The binding site on the small subunit of bacterial acetolactate synthase is a mostly helical surface where greasy side chains lie among charged and polar ones. A binder must cover the former while leaving the latter a partner or access to water. The design examined here is a 63-residue minibinder that approaches with two helices. All structures and binding effects come from computation, not experiment.

Target sequence: MEKHVLSVLVKNSSGVLSRVSGLFSRRGYNIDSLTVGRTEDPLISRMTITLMGDENVLEQVKKQLNKLEDVIRVINFKADDSVYRELVLIKVKANAENRAAINETVNIFRSKIIDLSTDTLTIELTGDENKISALINLMEEYGIEELVRTGVTALQRGEKTIRNSIESY

Starting binder: DPNLTPEERLERRAAALLRIMGMLARRIRENPGDGEVVENLASSYEYLADQFTETIRELRREQ

Co-folded model of the target and the binder:
């Protein structure tokens, strides 16, 4: 069982998100996250989908997505050829005894305290999976009241773009 | 701290990374019977060790 990151270009049309999500729901694929946003072309959106499965599941997902009328391109991003980022917000228990230690860790991760109360600190971190997992593990010592995350977004490294593949003519 | 030199910032970062890694090592020792917990904490330790190594490399470039 491996984690895969798919980058999907879709037409920015009514119902496209519903059709993509319906495909995953009906087939029972294990989706960790799905993000979507407009690209530099306002008529086109980019979806970033993380899923768990073997190579057969991955190829099946790619084939099913490509059958959808609104799907322009599907690319599986390789970890060694891509950058992944996710934003998380973490609310941790804090008091006079541990606040300095929490702040030191926040600074080490080059993250930010975005809210303070007498009993909590809220931390903002953007990073890859390893960085986010490490911060979460450290904050669990103090107690996590709640955590929210956006889901992964990604681009290929270097000069590659999803447009390059499309425009290779 | 806005008054620190780049070298001083790197030195403090390296020291803080070592303290945090020590905290993880202690937590691993305190949870010897839970292999999943130990593996997860060890992965976090490895991440911080990589950050420490990079910090030392940057410090050498400043010198």
């Amino acid at each position: 069982m491996e984690k895969h990151v798919l980058s999907v270009l879709v037409k920015n049309s009514s119902g496209v998100l519903s059709r993509v999500s319906g495909l995953f729901s009906r087939r029972g694929y294990n989706i960790d996250s799905l993000t979507v946003g407009r690209t530099e072309d306002p008529l086109i959106s980019r979806m970033t989908i993380t899923l768990m499965g073997d190579e057969n599941v991955l190829e099946q997902v790619k084939k099913q997505l490509n059958k959808l009328e609104d799907v322009i391109r599907v690319i599986n991003f390789k970890a060694d050829d891509s950058v992944y980022r996710e934003l998380v917000l973490i609310k941790v228990k804090a008091n006079a005894e541990n606040r300095a230690a929490i702040n030191e860790t926040v600074n080490i991760f080059r993250s930010k305290i975005i809210d303070l109360s007498t009993d909590t600190l809220t931390i903002e971190l953007t990073g890859d999976e390893n960085k986010i997992s490490a911060l979460i593990n450290l904050m669990e010592e103090y107690g996590i009241e709640e955590l929210v995350r956006t889901g992964v977004t990604a681009l290929q490294r270097g000069e590659k773009t999803i447009r390059n593949s499309i425009e290779s003519y | 701290d806005p008054n620190l030199t780049p070298e001083e910032r790197l030195e403090r970062r390296a020291a803080a990374l070592l303290r945090i890694m020590g905290m993880l090592a202690r937590r691993i020792r305190e949870n010897p019977g839970d292999g999943e917990v130990v593996e997860n904490l060890a992965s976090s330790y490895e991440y911080l060790a990589d950050q420490f190594t990079e910090t030392i490399r940057e410090l050498r470039r400043e010198q």

Residues numbered above 100 belong to the target, and all mutations are in the binder.

## Variant 1: positions 13 and 27

Tyrosine in place of Arg13, with tryptophan in place of Arg27, is predicted to leave the binder holding the target less tightly. In the starting design these first-helix arginines hydrogen-bond to the target backbone at Ile108 and Asn137, respectively. Aromatic rings may be unable to reproduce those bonds, but the variant has no reliable pose to inspect.

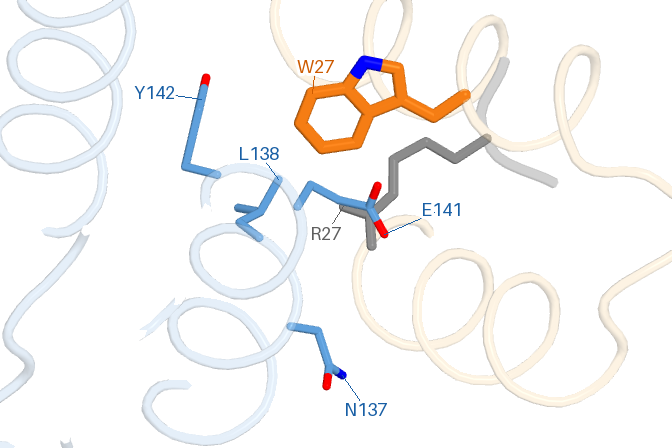
Tryptophan (orange) in place of Arg27 (gray), with target Asn137, Leu138, Glu141 and Tyr142 (blue). Only one of the repeated predictions is pictured each time, with dashes for its possible hydrogen bonds; only those that persist from model to model count as bonds in the text.

## Variant 2: positions 27 and 37

The variant with methionine in place of Arg27 and arginine in place of Val37 is predicted to bind more avidly than the starting design. Met27 gives up the backbone bond and only grazes Asn137 and Glu141. On the second helix, where valine made no steady contact, Arg37 hydrogen-bonds to Asn137 and forms a salt bridge with Glu140, a plausible source of the gain. Both mutations are carried forward.

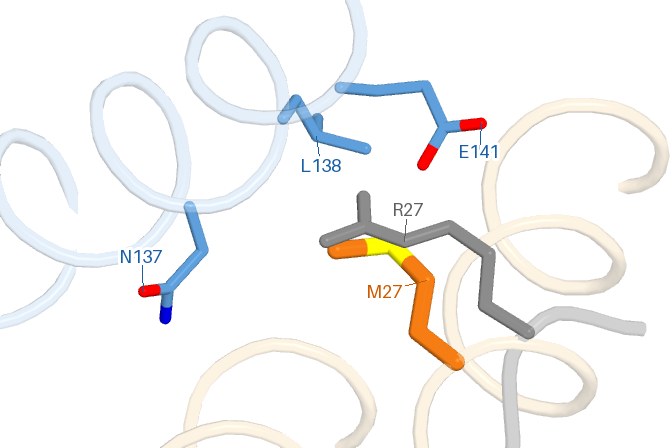
Methionine in place of Arg27, with target Asn137, Leu138 and Glu141.

## Variant 3: positions 27 and 48

With arginine in place of both Met27 and Leu48, predicted affinity falls far below that of the best design so far, and the binder's placement is uncertain. Arginine has already been accommodated at 27, so suspicion falls on 48, where a charge replaces a leucine lying against the target's Phe109.

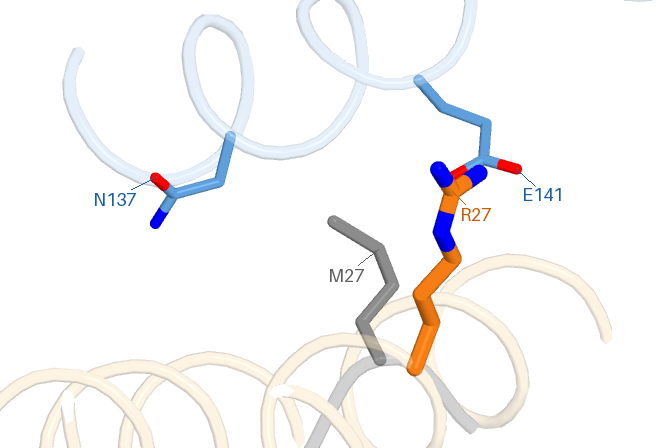
Arginine in place of Met27, overlaid on the earlier pose, with target Asn137 and Glu141.

## Variant 4: positions 20 and 47

The model suggests that glutamine in place of Ile20 and threonine in place of Tyr47 leave affinity much lower. Ile20 sits against Thr105, Ile108 and Leu138, while Tyr47 covers Phe109, Asn130 and Lys131. No dependable pose emerges, perhaps because both helices lose nonpolar surface at once.

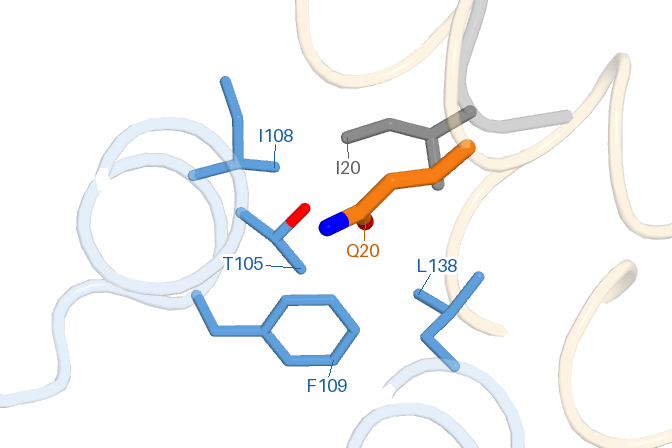
Glutamine in place of Ile20, overlaid on the earlier pose, with target Thr105, Ile108, Phe109 and Leu138.

## Variant 5: positions 27 and 44

According to the prediction, phenylalanine in place of Met27 with aspartate in place of Ser44 binds far worse, without a clear docking geometry. Met27 makes little contact, whereas Ser44 rests on Ala134 and hydrogen-bonds to Asn137. A carboxylate could be costly to bury there, though the new ring may also contribute.

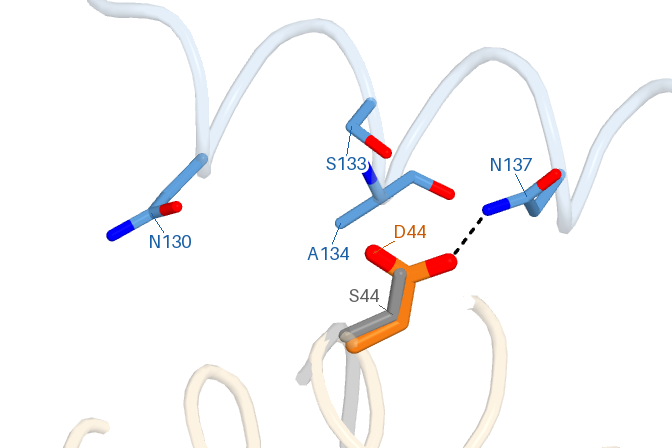
Aspartate in place of Ser44, with target Asn130, Ser133, Ala134 and Asn137.

## Variant 6: positions 17 and 44

For valine in place of Leu17 and isoleucine in place of Ser44, the computed verdict is greatly weakened binding. The complex cannot be placed reliably. Valine has less reach than the leucine touching Ile108, and isoleucine is bulkier than serine and lacks a hydroxyl for Asn137.

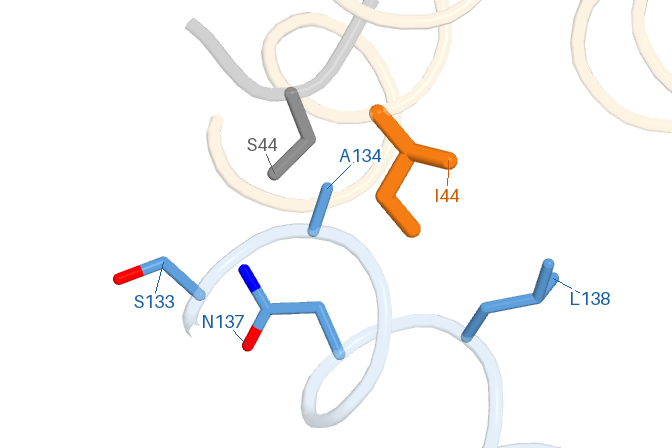
Isoleucine in place of Ser44, with target Ser133, Ala134, Asn137 and Leu138.

## Variant 7: positions 13 and 47

Histidine in place of Arg13, with arginine in place of Tyr47, is expected to loosen binding severely. The pose is again uncertain. Histidine may fall short of the Ile108 backbone, while Arg47 would exchange a ring on Phe109 for a positive charge near Lys131.

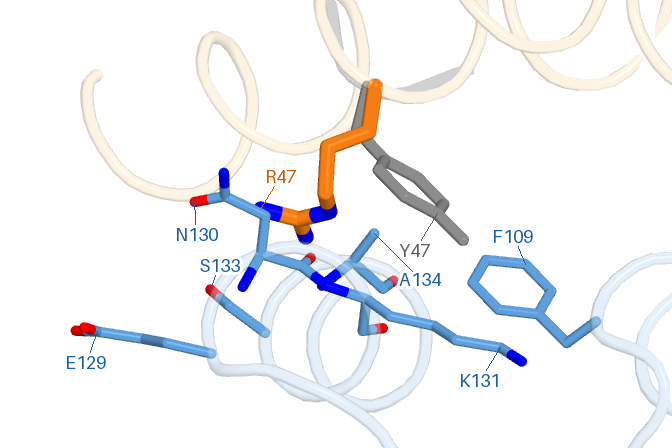
Arginine in place of Tyr47, overlaid on the earlier pose, with target Phe109, Glu129, Asn130, Lys131, Ser133 and Ala134.

## Variant 8: positions 16 and 41

The variant with leucine in place of Ala16 and methionine in place of Leu41 is predicted to bind much less avidly. Ala16 lies against Glu104 and Ile108, and Leu41 against Asn137. Both replacements remain hydrophobic, so shape may matter, but without a trustworthy pose the loss is unexplained.

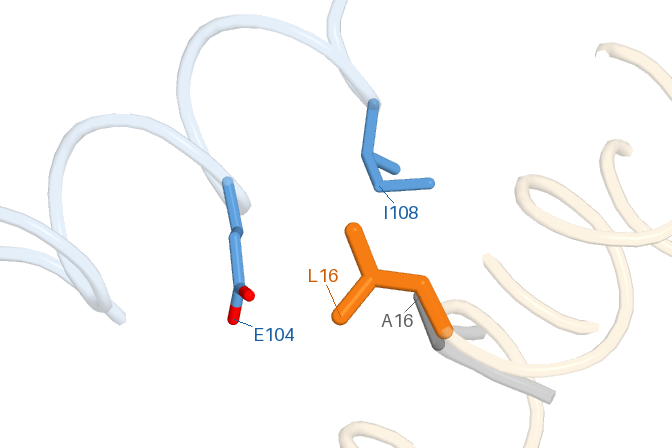
Leucine in place of Ala16, with target Glu104 and Ile108.

## Variant 9: positions 16 and 48

With proline in place of Ala16 and valine in place of Leu48, the binder is expected to lose affinity. Pro16 still touches Glu104 and Ile108, but the shorter Val48 scarcely reaches Phe109. Arg13 also loses its backbone bond to Ile108 and moves away from the like-charged Arg110. Proline may distort the first helix while valine thins the packing of the second.

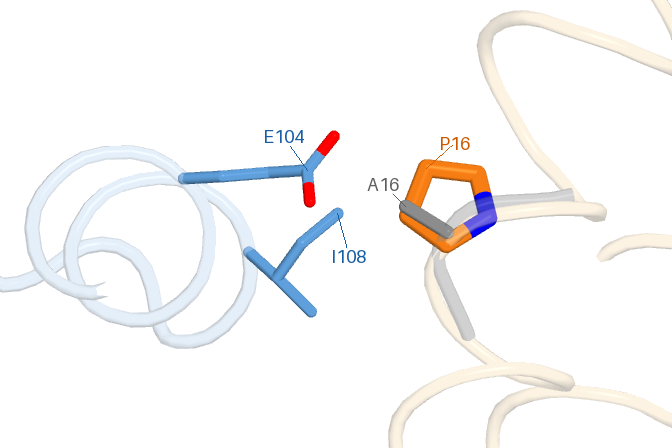
Proline in place of Ala16, with target Glu104 and Ile108.

## Variant 10: positions 41 and 47

The model suggests that valine in place of Leu41 and phenylalanine in place of Tyr47 lower affinity sharply, and it offers no firm pose. One mutation shortens the side chain against Asn137. The other keeps the ring that meets Phe109 but removes its hydroxyl, which may suit the polar Asn130 and Lys131 nearby. Either could be responsible.

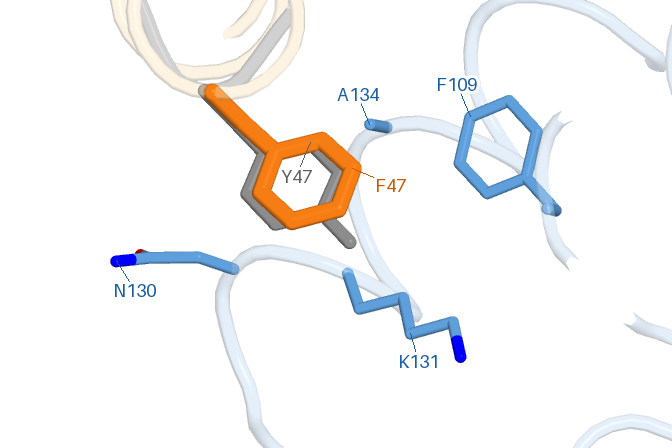
Phenylalanine in place of Tyr47, with target Phe109, Asn130, Lys131 and Ala134.

## Variant 11: positions 24 and 37

Alanine in place of Leu24 with isoleucine in place of Arg37 is predicted to bind far worse, with no well-defined complex. Alanine offers little to cover Leu138, and isoleucine can supply neither the hydrogen bond to Asn137 nor the salt bridge to Glu140.

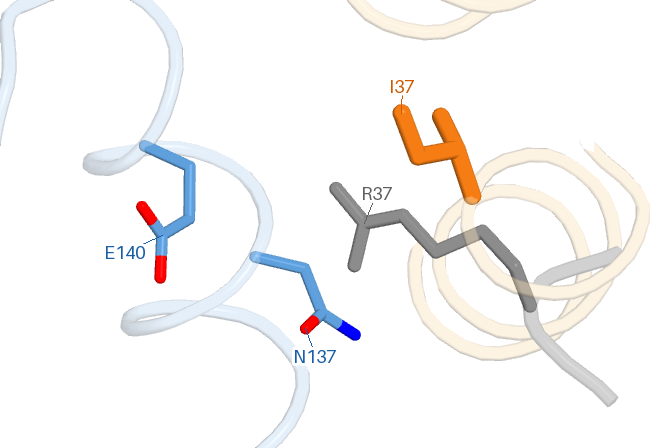
Isoleucine in place of Arg37, with target Asn137 and Glu140.

## Variant 12: positions 14 and 16

For glycine in place of Ala14 and isoleucine in place of Ala16, the computed verdict is improved binding. Position 14 makes no steady contact before or after. Ile16 meets Glu104 and Ile108 as alanine did, and may fit them more fully, although the leucine in variant 8 cautions against crediting size alone. The gain comes despite Arg13 losing its backbone bond and Ile20 losing Thr105 and Ile108. Both mutations are carried forward.

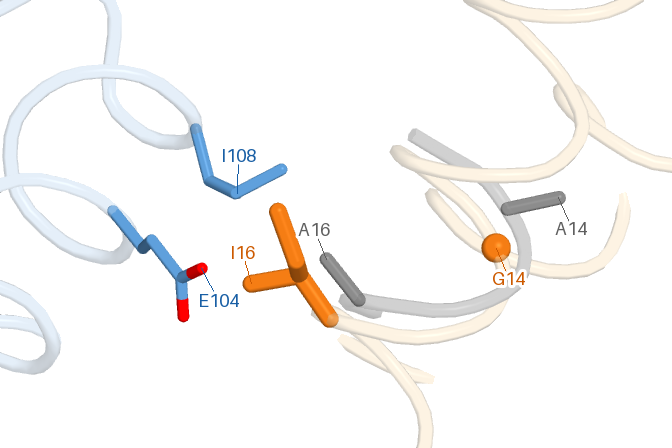
Isoleucine in place of Ala16 and glycine in place of Ala14, with target Glu104 and Ile108.

## Variant 13: positions 26 and 44

Lysine in place of Arg26, with isoleucine in place of Ser44, leaves modelled binding far weaker than in the best design so far. No convincing pose results. Lysine retains the charge with which Arg26 pairs with Glu141, so Ile44, shared with variant 6, is the likelier cause.

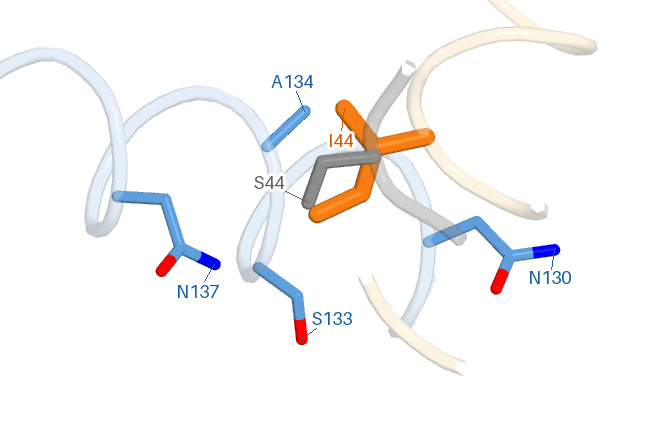
Isoleucine in place of Ser44, with target Asn130, Ser133, Ala134 and Asn137.

## Variant 14: positions 20, 25 and 56

The variant with leucine in place of Ile20, serine in place of Ala25 and methionine in place of Ile56 is predicted to bind more avidly. Ile20 had been touching only Leu138, whereas Leu20 also reaches Thr105. Arg13 regains its backbone bond and Tyr47 gains contact with Phe109, though the binder's Met23 leaves Tyr142. Positions 25 and 56 make no steady contact, so leucine's different branching is a plausible explanation, though not an isolated one. All three mutations are carried forward.

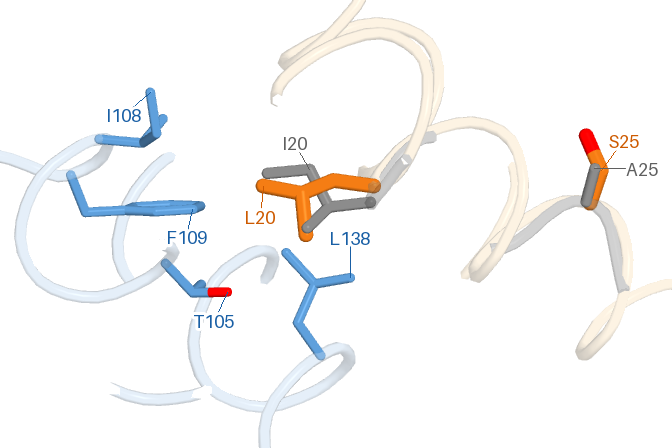
Leucine in place of Ile20 and serine in place of Ala25, with target Thr105, Ile108, Phe109 and Leu138.

## Variant 15: positions 28 and 46

With methionine in place of Ile28 and glutamine in place of Glu46, the binder is expected to lose affinity relative to the best design so far. Neither position steadily touches the target in either form, so the contacts do not explain the result.

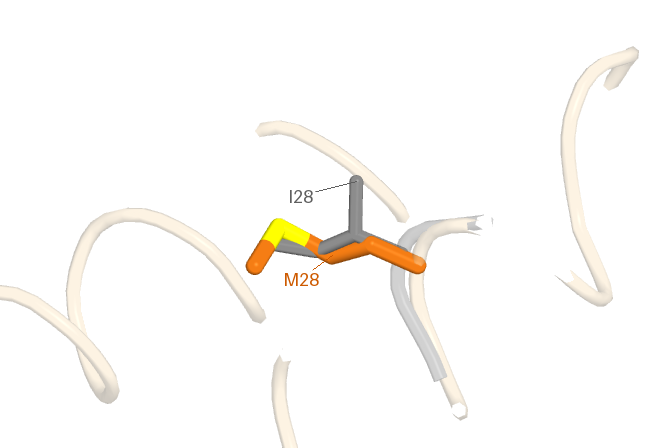
Methionine in place of Ile28, with no target residue near enough to draw.

## Variant 16: positions 17, 39 and 52

The model suggests that isoleucine in place of Leu17, alanine in place of Glu39 and tyrosine in place of Phe52 leave affinity much lower. Ile17 keeps the contact with Ile108, and the other two positions remain without steady contacts. However, the pose shifts and the binder's Arg12 loses its salt bridge to Glu104, perhaps through altered packing within the binder.

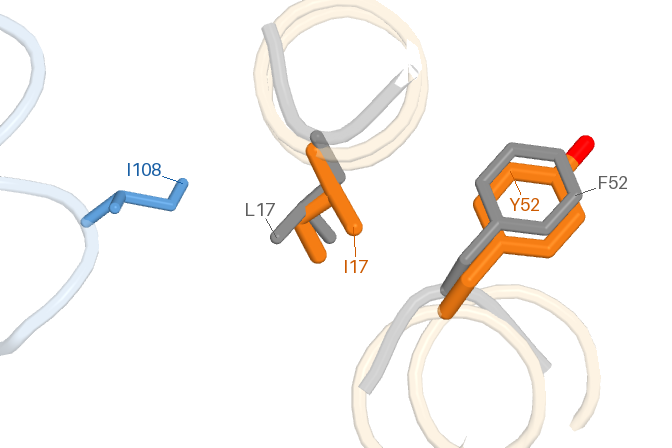
Isoleucine in place of Leu17 and tyrosine in place of Phe52, with target Ile108.

## What the target wants

The best design overall is variant 14, which adds its mutations to those of variants 2 and 12. It has a confidently modelled interface and is predicted to bind far better than the starting design.

Final binder: DPNLTPEERLERRGAILLRLMGMLSRMIRENPGDGERVENLASSYEYLADQFTETMRELRREQ

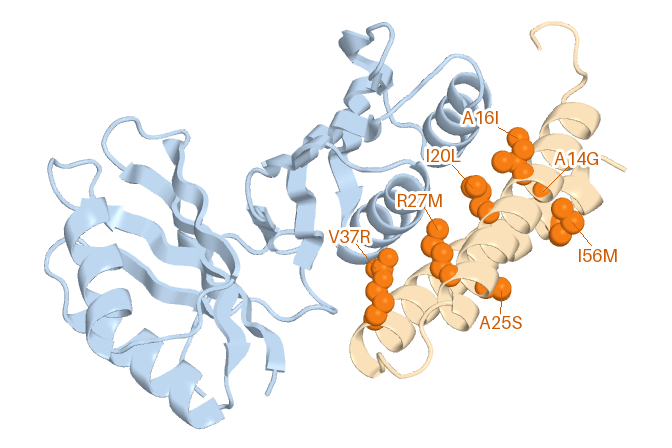
The final complex, with the target pale blue, the binder pale orange and side chains that differ from the start as orange spheres.

The predictions favor a hydrophobic center. On the binder's first helix, Ile16 and Leu17 cover Ile108, Leu20 meets Thr105 and Leu138, and Met23 and Leu24 also lie on Leu138. On the second, Tyr47 and Leu48 cover Phe109.

Around this center they favor arginines at 12 and 19 for Glu104, at 26 for Glu141, at 37 for Glu140, and at 13 for the Ile108 backbone. The target's Asn137 takes hydrogen bonds from Arg37, Asn40 and the small Ser44, with Leu41 packed alongside.

Because mutations always come in groups, the warnings are inferences. The predictions argue against bulk or charge at 44, replacing Tyr47, putting polar residues at 20 or 48, shortening the interface leucines, and placing proline in the first helix. Even conservative mutations away from the interface can lower predicted affinity.